Side-chain edits in a minibinder against a nuclear transport factor 2 family protein

A surface that mixes greasy and charged side chains poses a chemical problem: a binder must cover the nonpolar parts without stranding a charge away from water or a partner. The site considered here, on a nuclear transport factor 2 family protein from a Deltaproteobacteria bacterium, was such a surface, assembled from strands, loops and a helical segment. All structures and effects on binding were predicted by computation, and none was measured in an experiment.

Target sequence: MSDTSGALAADREFFKALTDGNGDALNRLLADDFILIDVMRGMEVAKTALVELVGSGQLKFESITPADVHERRYGPTAIVSGRTTMRMRFEQTSVTVQSRYVHIYIEDHGSWRMVSAQGTQIAEG

Starting binder sequence: LREELRELGISGLMWKINLYSMYYALRDEWEREHGRPPTADEMRKALAYKIKILKEEFGEEYKELREEDIDEVLRKMFPQ

Modelled complex:
């Protein structure tokens, strides 16, 4: 039931690091060349920006609720897909976002690191 | 933040995130090229130019970003 290793475990740790505001954990989970493509405008957010925004507390994830999560594995590559409902806050502005997401992980020396993330905003329930 | 951005909801919040993301990317690029962090004035010019290019390329999608949004980022990131 619980997957304590592999890309699914790394994905749970990623969401926890976001909600905890744990920039150090994000720094360890993300590849150095990690890129996130945002759900709204398709702009790129690099590792440094995500780590700093979350770690400084400027960007807060008040909650992240993943659902329908599944993994597809291709050798040292794993693709994790799912759906989230996220409550995000930047300074004093809060929004709720629903999205479908893809996170791509590479196994590197026994650890899985996220190299790519992309989300697509979907209609709110 | 400006009331106009707040009223945009998700779009406004994403604009703030995008603006700070541009800041961090430009800062890292500057440090690689010059061996030091940029000054507030150097960063202001870089951000203003980046936003100008985005407005020219994408137009309507970026019309809500203004110089006062840059000023807010600079006040936060260069407090004294």
């Amino acid at each position: 039931m619980s997957d304590t290793s592999g890309a699914l475990a790394a994905d749970r740790e990623f969401f926890k690091a976001l909600t905890d505001g744990n920039g150090d954990a994000l720094n360890r989970l993300l590849a150095d060349d990690f890129i996130l493509i945002d759900v709204m405008r398709g702009m790129e957010v690099a590792k440094t920006a995500l780590v700093e925004l979350v770690g400084s507390g400027q960007l807060k994830f008040e909650s992240i609720t993943p659902a329908d999560v599944h993994e597809r594995r291709y050798g040292p590559t794993a693709i994790v897909s799912g759906r989230t409902t996220m409550r995000m806050r930047f300074e004093q502005t809060s929004v709720t976002v629903q999205s479908r997401y893809v996170h791509i992980y590479i196994e590197d020396h026994g650890s899985w690191r996220m190299v790519s993330a992309q989300g697509t905003q979907i209609a709110e329930g | 933040l400006r009331e106009e951005l707040r009223e945009l909801g998700i779009s406004g919040l994403m604009w703030k995130i995008n603006l700070y993301s541009m800041y961090y990317a430009l800062r890292d690029e500057w440090e690689r090229e010059h061996g030091r962090p940029p000054t507030a004035d150097e960063m202001r010019k870089a951000l203003a130019y980046k936003i100008k290019i985005l407005k020219e390329e994408f137009g309507e999608e970026y019309k809500e970003l203004r110089e006062e949004d840059i000023d807010e980022v600079l006040r936060k990131m260069f407090p004294q």

The 80-residue binder lay against the target mainly through its first helix. The early part of that helix met target Arg41, Met43, Phe90 and Val95, and the later part reached target Thr48, Ala49, Glu52 and Leu53. Each design was made from the running best, initially the starting binder, and compared with it.

The first design carried Y24E. Binder Tyr24, in the first helix, had rested on Ala49, Glu52 and Leu53 of the target helix. Predicted binding was far weaker, and the edit was dropped. No reliable pose emerged for the complex. Glutamate probably failed to replace the ring's broad nonpolar cover, and it would also have brought negative charge near target Glu52.

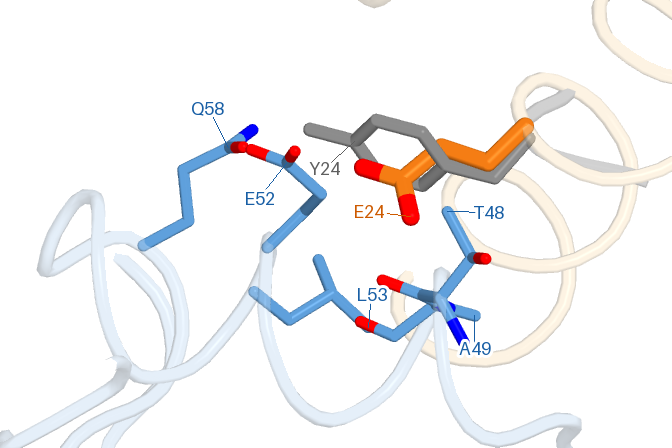
Y24E laid onto the earlier pose near target Ala49, Glu52 and Leu53, with the old side chain gray, the new one orange and target residues blue. Here and below, any dashes link polar atoms that lie close in one sampled model; the text follows the consensus of the predictions, so the two can differ.

The second design combined L13M and A25E in the first helix. Binder Leu13 had touched target Met88, Arg89, Phe90 and Val95, while Ala25 had no consistent partner. This design was predicted to bind better and became the running best. Met13 lay against target Phe90, Thr93 and Val95, and Glu25 met target Ala46 and Ala49, hydrogen-bonding to the Ala46 backbone. Binder Lys16 also gained a salt bridge to target Glu91, although a few nonpolar contacts elsewhere lapsed. Methionine's flexibility or the new hydrogen bond could have helped, but their effects were not separated.

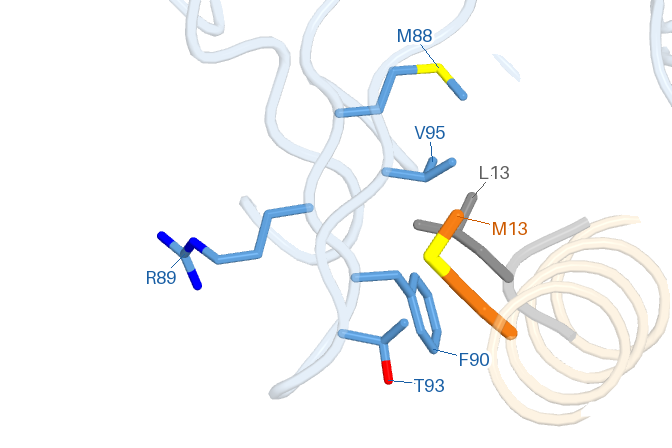
L13M beside target Met88, Arg89, Phe90, Thr93 and Val95.

Next came Y20S, at a first-helix tyrosine that lay against target Gln58 and Phe90. The design was predicted to bind much worse and was set aside. Ser20 only grazed those residues and Leu53, and binder Tyr24 lost contact with target Gln58. Serine was probably too small to fill the space the ring had occupied.

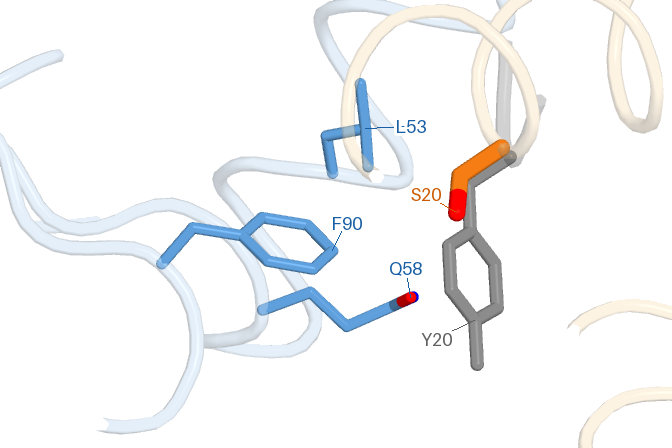
Y20S among target Leu53, Gln58 and Phe90.

E25Q and E72R were then made together. Binder Glu25 had held the backbone of target Ala46, while Glu72, in the third helix, sat near the like-charged target Glu91. Predicted binding was much weaker, and neither edit was kept. Gln25 lost the hydrogen bond and only brushed target Glu44, while Arg72 scarcely reached Glu91. A neutral amide may have been a poorer partner for the backbone than a carboxylate, though the arginine could also have contributed to the loss.

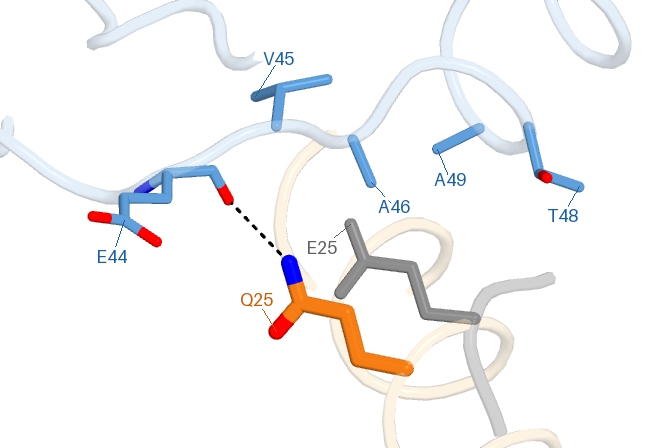
E25Q near target Glu44, Val45, Ala46, Thr48 and Ala49.

D28L replaced a first-helix aspartate that rested on target Thr48. Predicted binding was essentially unchanged, so the running best stayed. Leu28 touched the same threonine, suggesting that this position accepted either a charged or a nonpolar side chain.

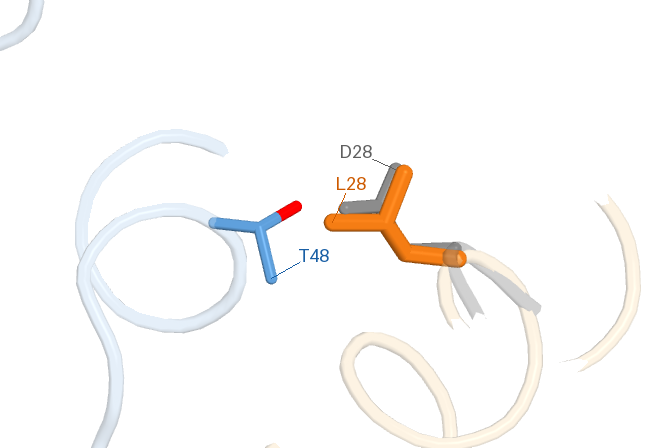
D28L next to target Thr48.

Another design paired K16R with Y24N. Binder Lys16 had lain on target Phe90 and formed a salt bridge with Glu91; Tyr24 covered the target helix and by now also hydrogen-bonded to target Gln58. The pair was predicted to bind far worse and was discarded. The complex had no dependable pose from which to read contacts. Arginine preserved the positive charge, so loss of the ring was the likelier cause, in keeping with Y24E.

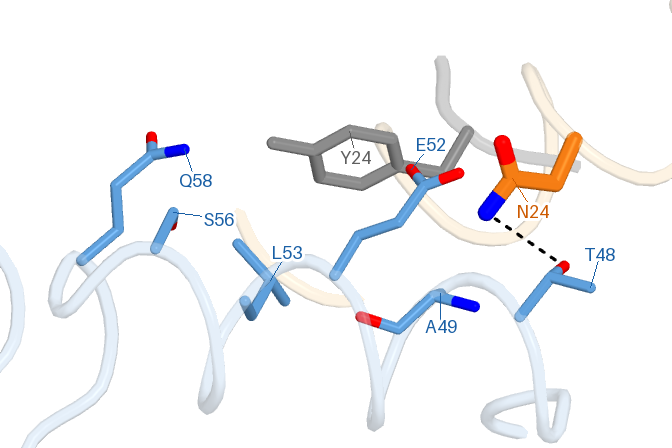
Y24N with target Ala49, Glu52, Leu53 and Gln58.

Y24N was also combined with E64Y, at a binder loop glutamate that had only skimmed target Arg41. Predicted binding was again far weaker, and the running best stood. Here too the binder could not be placed with confidence. Although neither design isolated Y24N, their shared edit suggested that a small polar side chain could not stand in for tyrosine on the target helix.

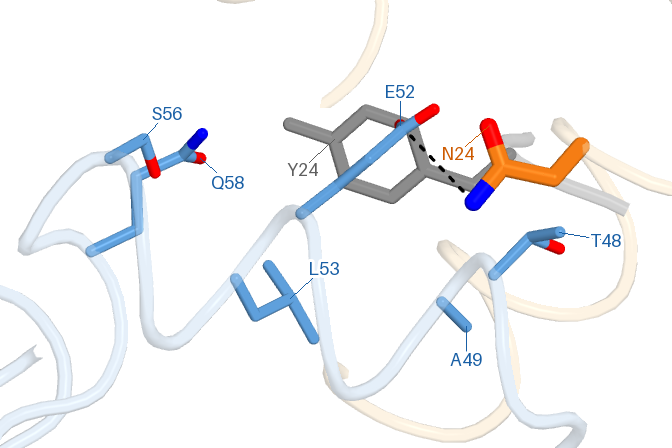
Y24N, from the design with E64Y, facing target Ala49, Glu52, Leu53 and Gln58.

S21A and K76G followed. Binder Ser21, in the first helix, had lightly touched target Val45, Ala49 and Leu53, and Lys76, in the third, had grazed target Gln58. There was little change in predicted binding, and the edits were not retained. Ala21 remained in faint contact with Ala49 and Leu53, while Gly76 had no steady partner. Neither original side chain appeared to have contributed much at this stage.

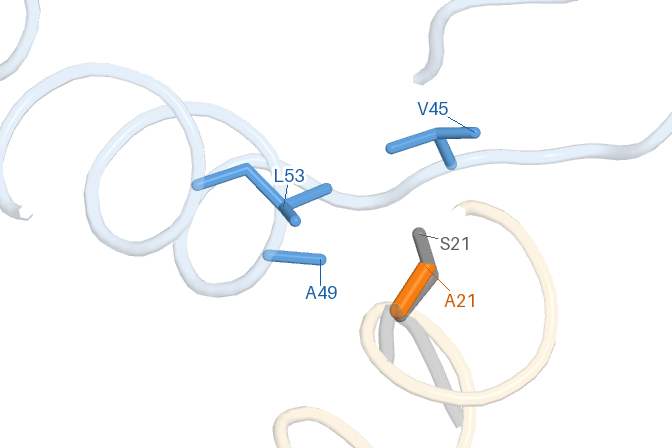
S21A near target Val45, Ala49 and Leu53.

N18V altered a first-helix asparagine that lay on target Met43. The design was predicted to bind about as well as the running best, which was kept. Val18 also lay on Met43, so a more hydrophobic side chain apparently added little to this contact.

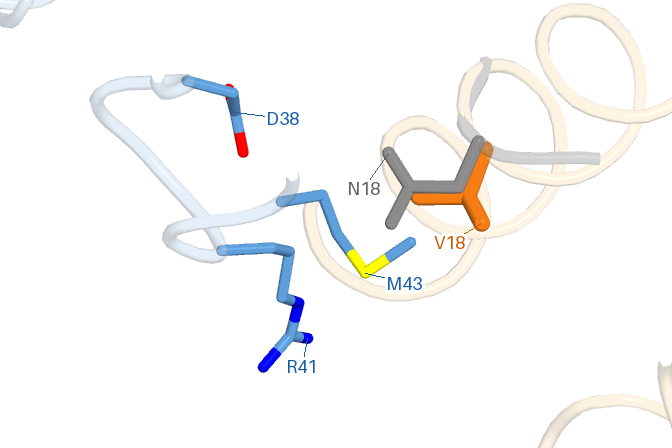
N18V beside target Asp38, Arg41 and Met43.

The next design contained G9Y and W15E, both in the first helix. Binder Gly9 had been in marginal contact with target Thr93, and Trp15 had leaned on target Arg41. Predicted binding stayed about level, and neither edit was carried forward. Tyr9 still only brushed Thr93, and Glu15 hardly reached Arg41, forming no salt bridge. Unless the edits offset each other, the tryptophan contact was dispensable.

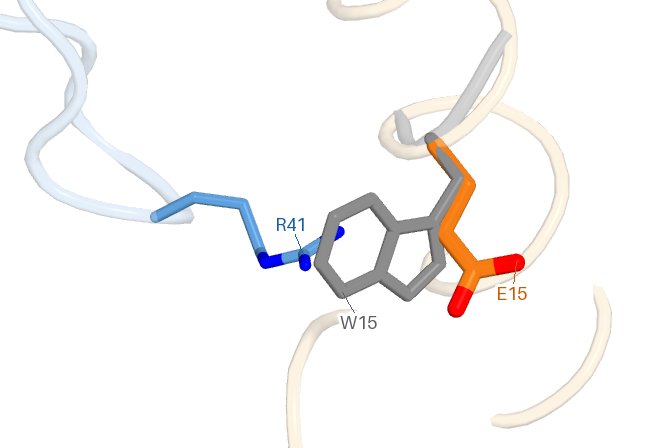
W15E next to target Arg41.

I17Y enlarged a first-helix residue that had rested on target Phe90. This design was predicted to bind worse and was not kept. Tyr17 touched target Asp38, Val45, Leu53 and Leu59 in place of Phe90, and binder Tyr62 lost contact with target Met43. The wider reach did not explain the loss; possibly the ring fitted less well than isoleucine or buried its hydroxyl at a cost.

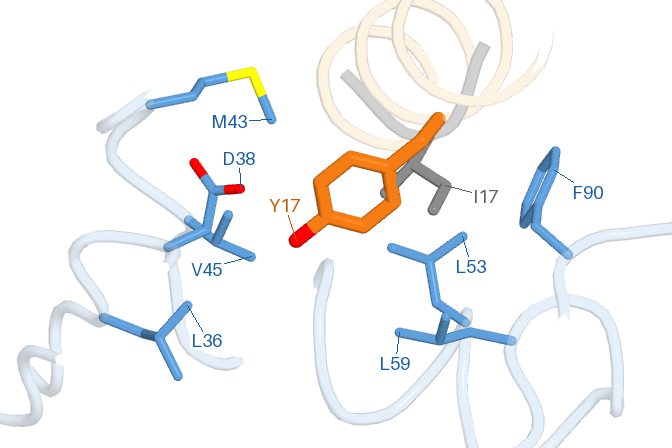
I17Y among target Asp38, Val45, Leu53, Leu59 and Phe90.

Binder Asn18, the residue on target Met43, was changed again with N18E. Predicted binding was stronger, and this became the running best. Glu18 kept the Met43 contact and added a salt bridge to target Arg41, although binder Tyr62 no longer touched Met43. Since valine had made no difference here, the gain probably came from a negative charge on a side chain long enough to reach the arginine.

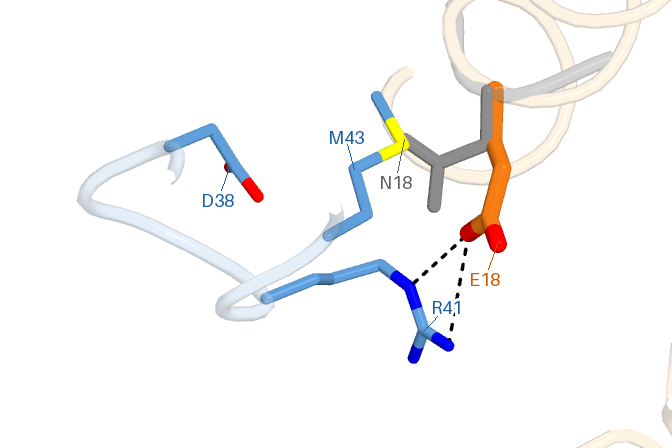
N18E with target Asp38, Arg41 and Met43.

E25G removed the binder side chain that met target Ala46 and Ala49. With this edit alone, predicted binding was weaker, so Glu25 stayed. Gly25 made no lasting contact, and a new hydrogen bond from binder Asp28 to target Thr48 did not compensate. The result supported a role for the glutamate's hydrogen bond to the Ala46 backbone, though glycine may also have loosened the helix.

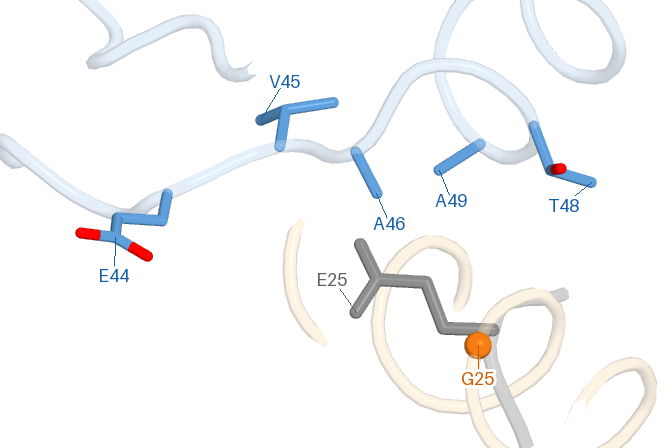
E25G near target Val45, Ala46, Thr48 and Ala49.

G9S was then combined with S21T. Binder Gly9 had skimmed target Thr93, and Ser21 had made only light contact with target Glu44, Val45, Ala49 and Leu53. The design was predicted to bind better and took over as the running best. Ser9 remained marginal, whereas Thr21 settled against target Met43, Val45 and Ala49. Threonine's extra methyl group plausibly filled space that serine and alanine left open, but replacing a helical glycine could have helped too.

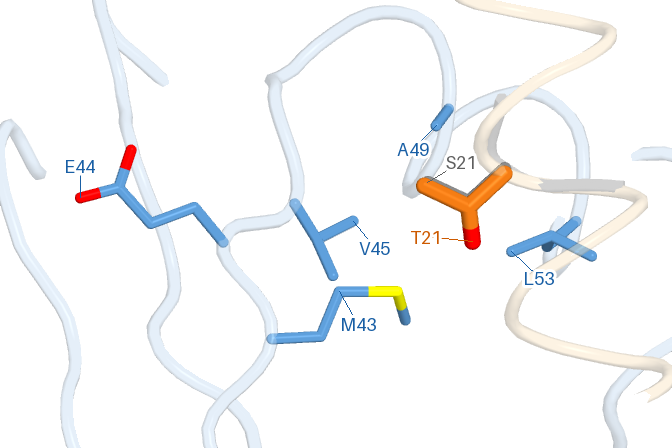
S21T among target Met43, Glu44, Val45, Ala49 and Leu53.

G59P and D69L changed a binder loop and the third helix, at positions with no consistent target contact. Predicted binding was stronger, and both edits entered the running best. Neither new residue engaged the target, although binder Lys76 gained a salt bridge to target Glu91. Direct contacts at the edited positions therefore did not explain the gain. Proline may have stiffened the loop, or leucine may have steadied the helix.

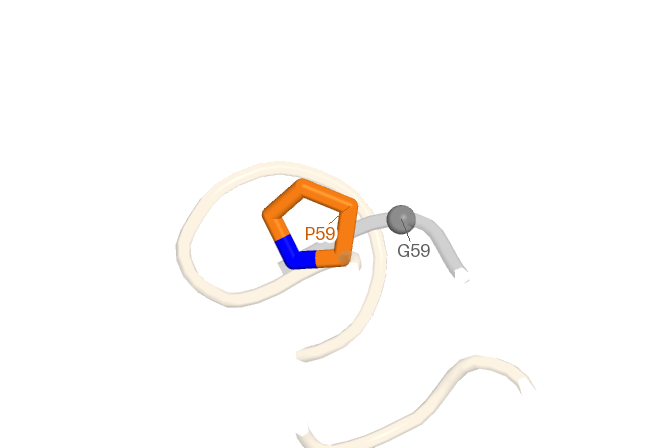
G59P, with no target residue close enough to be drawn.

I17Q and E25D were made together, replacing the binder isoleucine on target Phe90 and the glutamate bonded to target Ala46. The design was predicted to bind far worse, and both edits were rejected. Gln17 still touched Phe90, but Asp25 lost the hydrogen bond and only grazed Ala46 and Ala49. The Lys76 salt bridge also disappeared. Aspartate was probably too short, and glutamine may have been too polar for its surroundings; the loss could not be assigned to either alone.

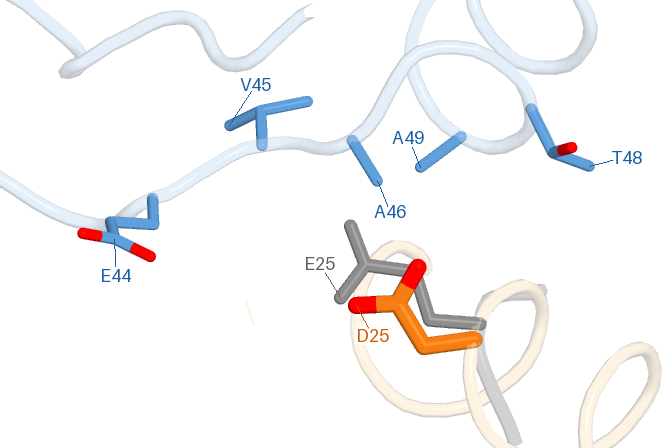
E25D near target Val45, Ala46, Thr48 and Ala49.

The best design overall carried G9S, L13M, N18E, S21T, A25E, G59P and D69L. It was predicted to bind far better than the starting binder, with a confidently modelled interface.

Final binder sequence: LREELRELSISGMMWKIELYTMYYELRDEWEREHGRPPTADEMRKALAYKIKILKEEFPEEYKELREELIDEVLRKMFPQ

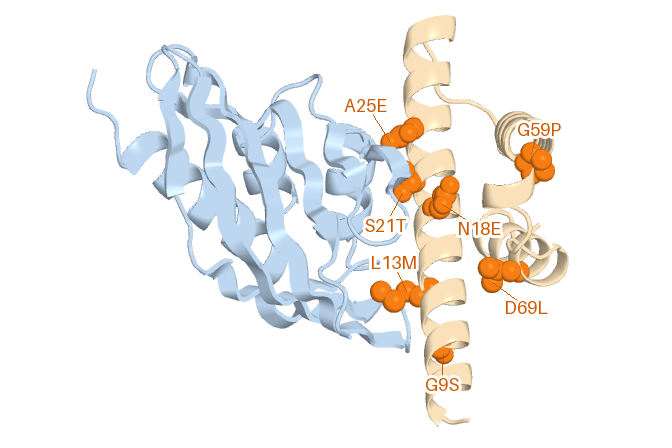
The final complex, with the target pale blue, the binder pale orange and side chains that differ from the start as orange spheres.

For this target, the predictions favored one binder helix with a nonpolar face and well-placed acidic side chains. Large aromatic residues were preferred at binder positions 20 and 24, with Tyr20 on target Gln58 and Phe90 and Tyr24 across the target helix. Isoleucine suited position 17, against Phe90. Glutamate was favored at 18, to pair with target Arg41, and at 25, where its length and charge appeared to suit the Ala46 backbone. Met13 and Thr21 covered nonpolar patches around target Phe90 and Val45, respectively, but each arrived with a second edit, as did the noncontacting Pro59 and Leu69. Positions 15 and 28 seemed tolerant. The predictions argued against small or acidic replacements for the two tyrosines, a bulky ring at 17, and shortening or neutralizing Glu25.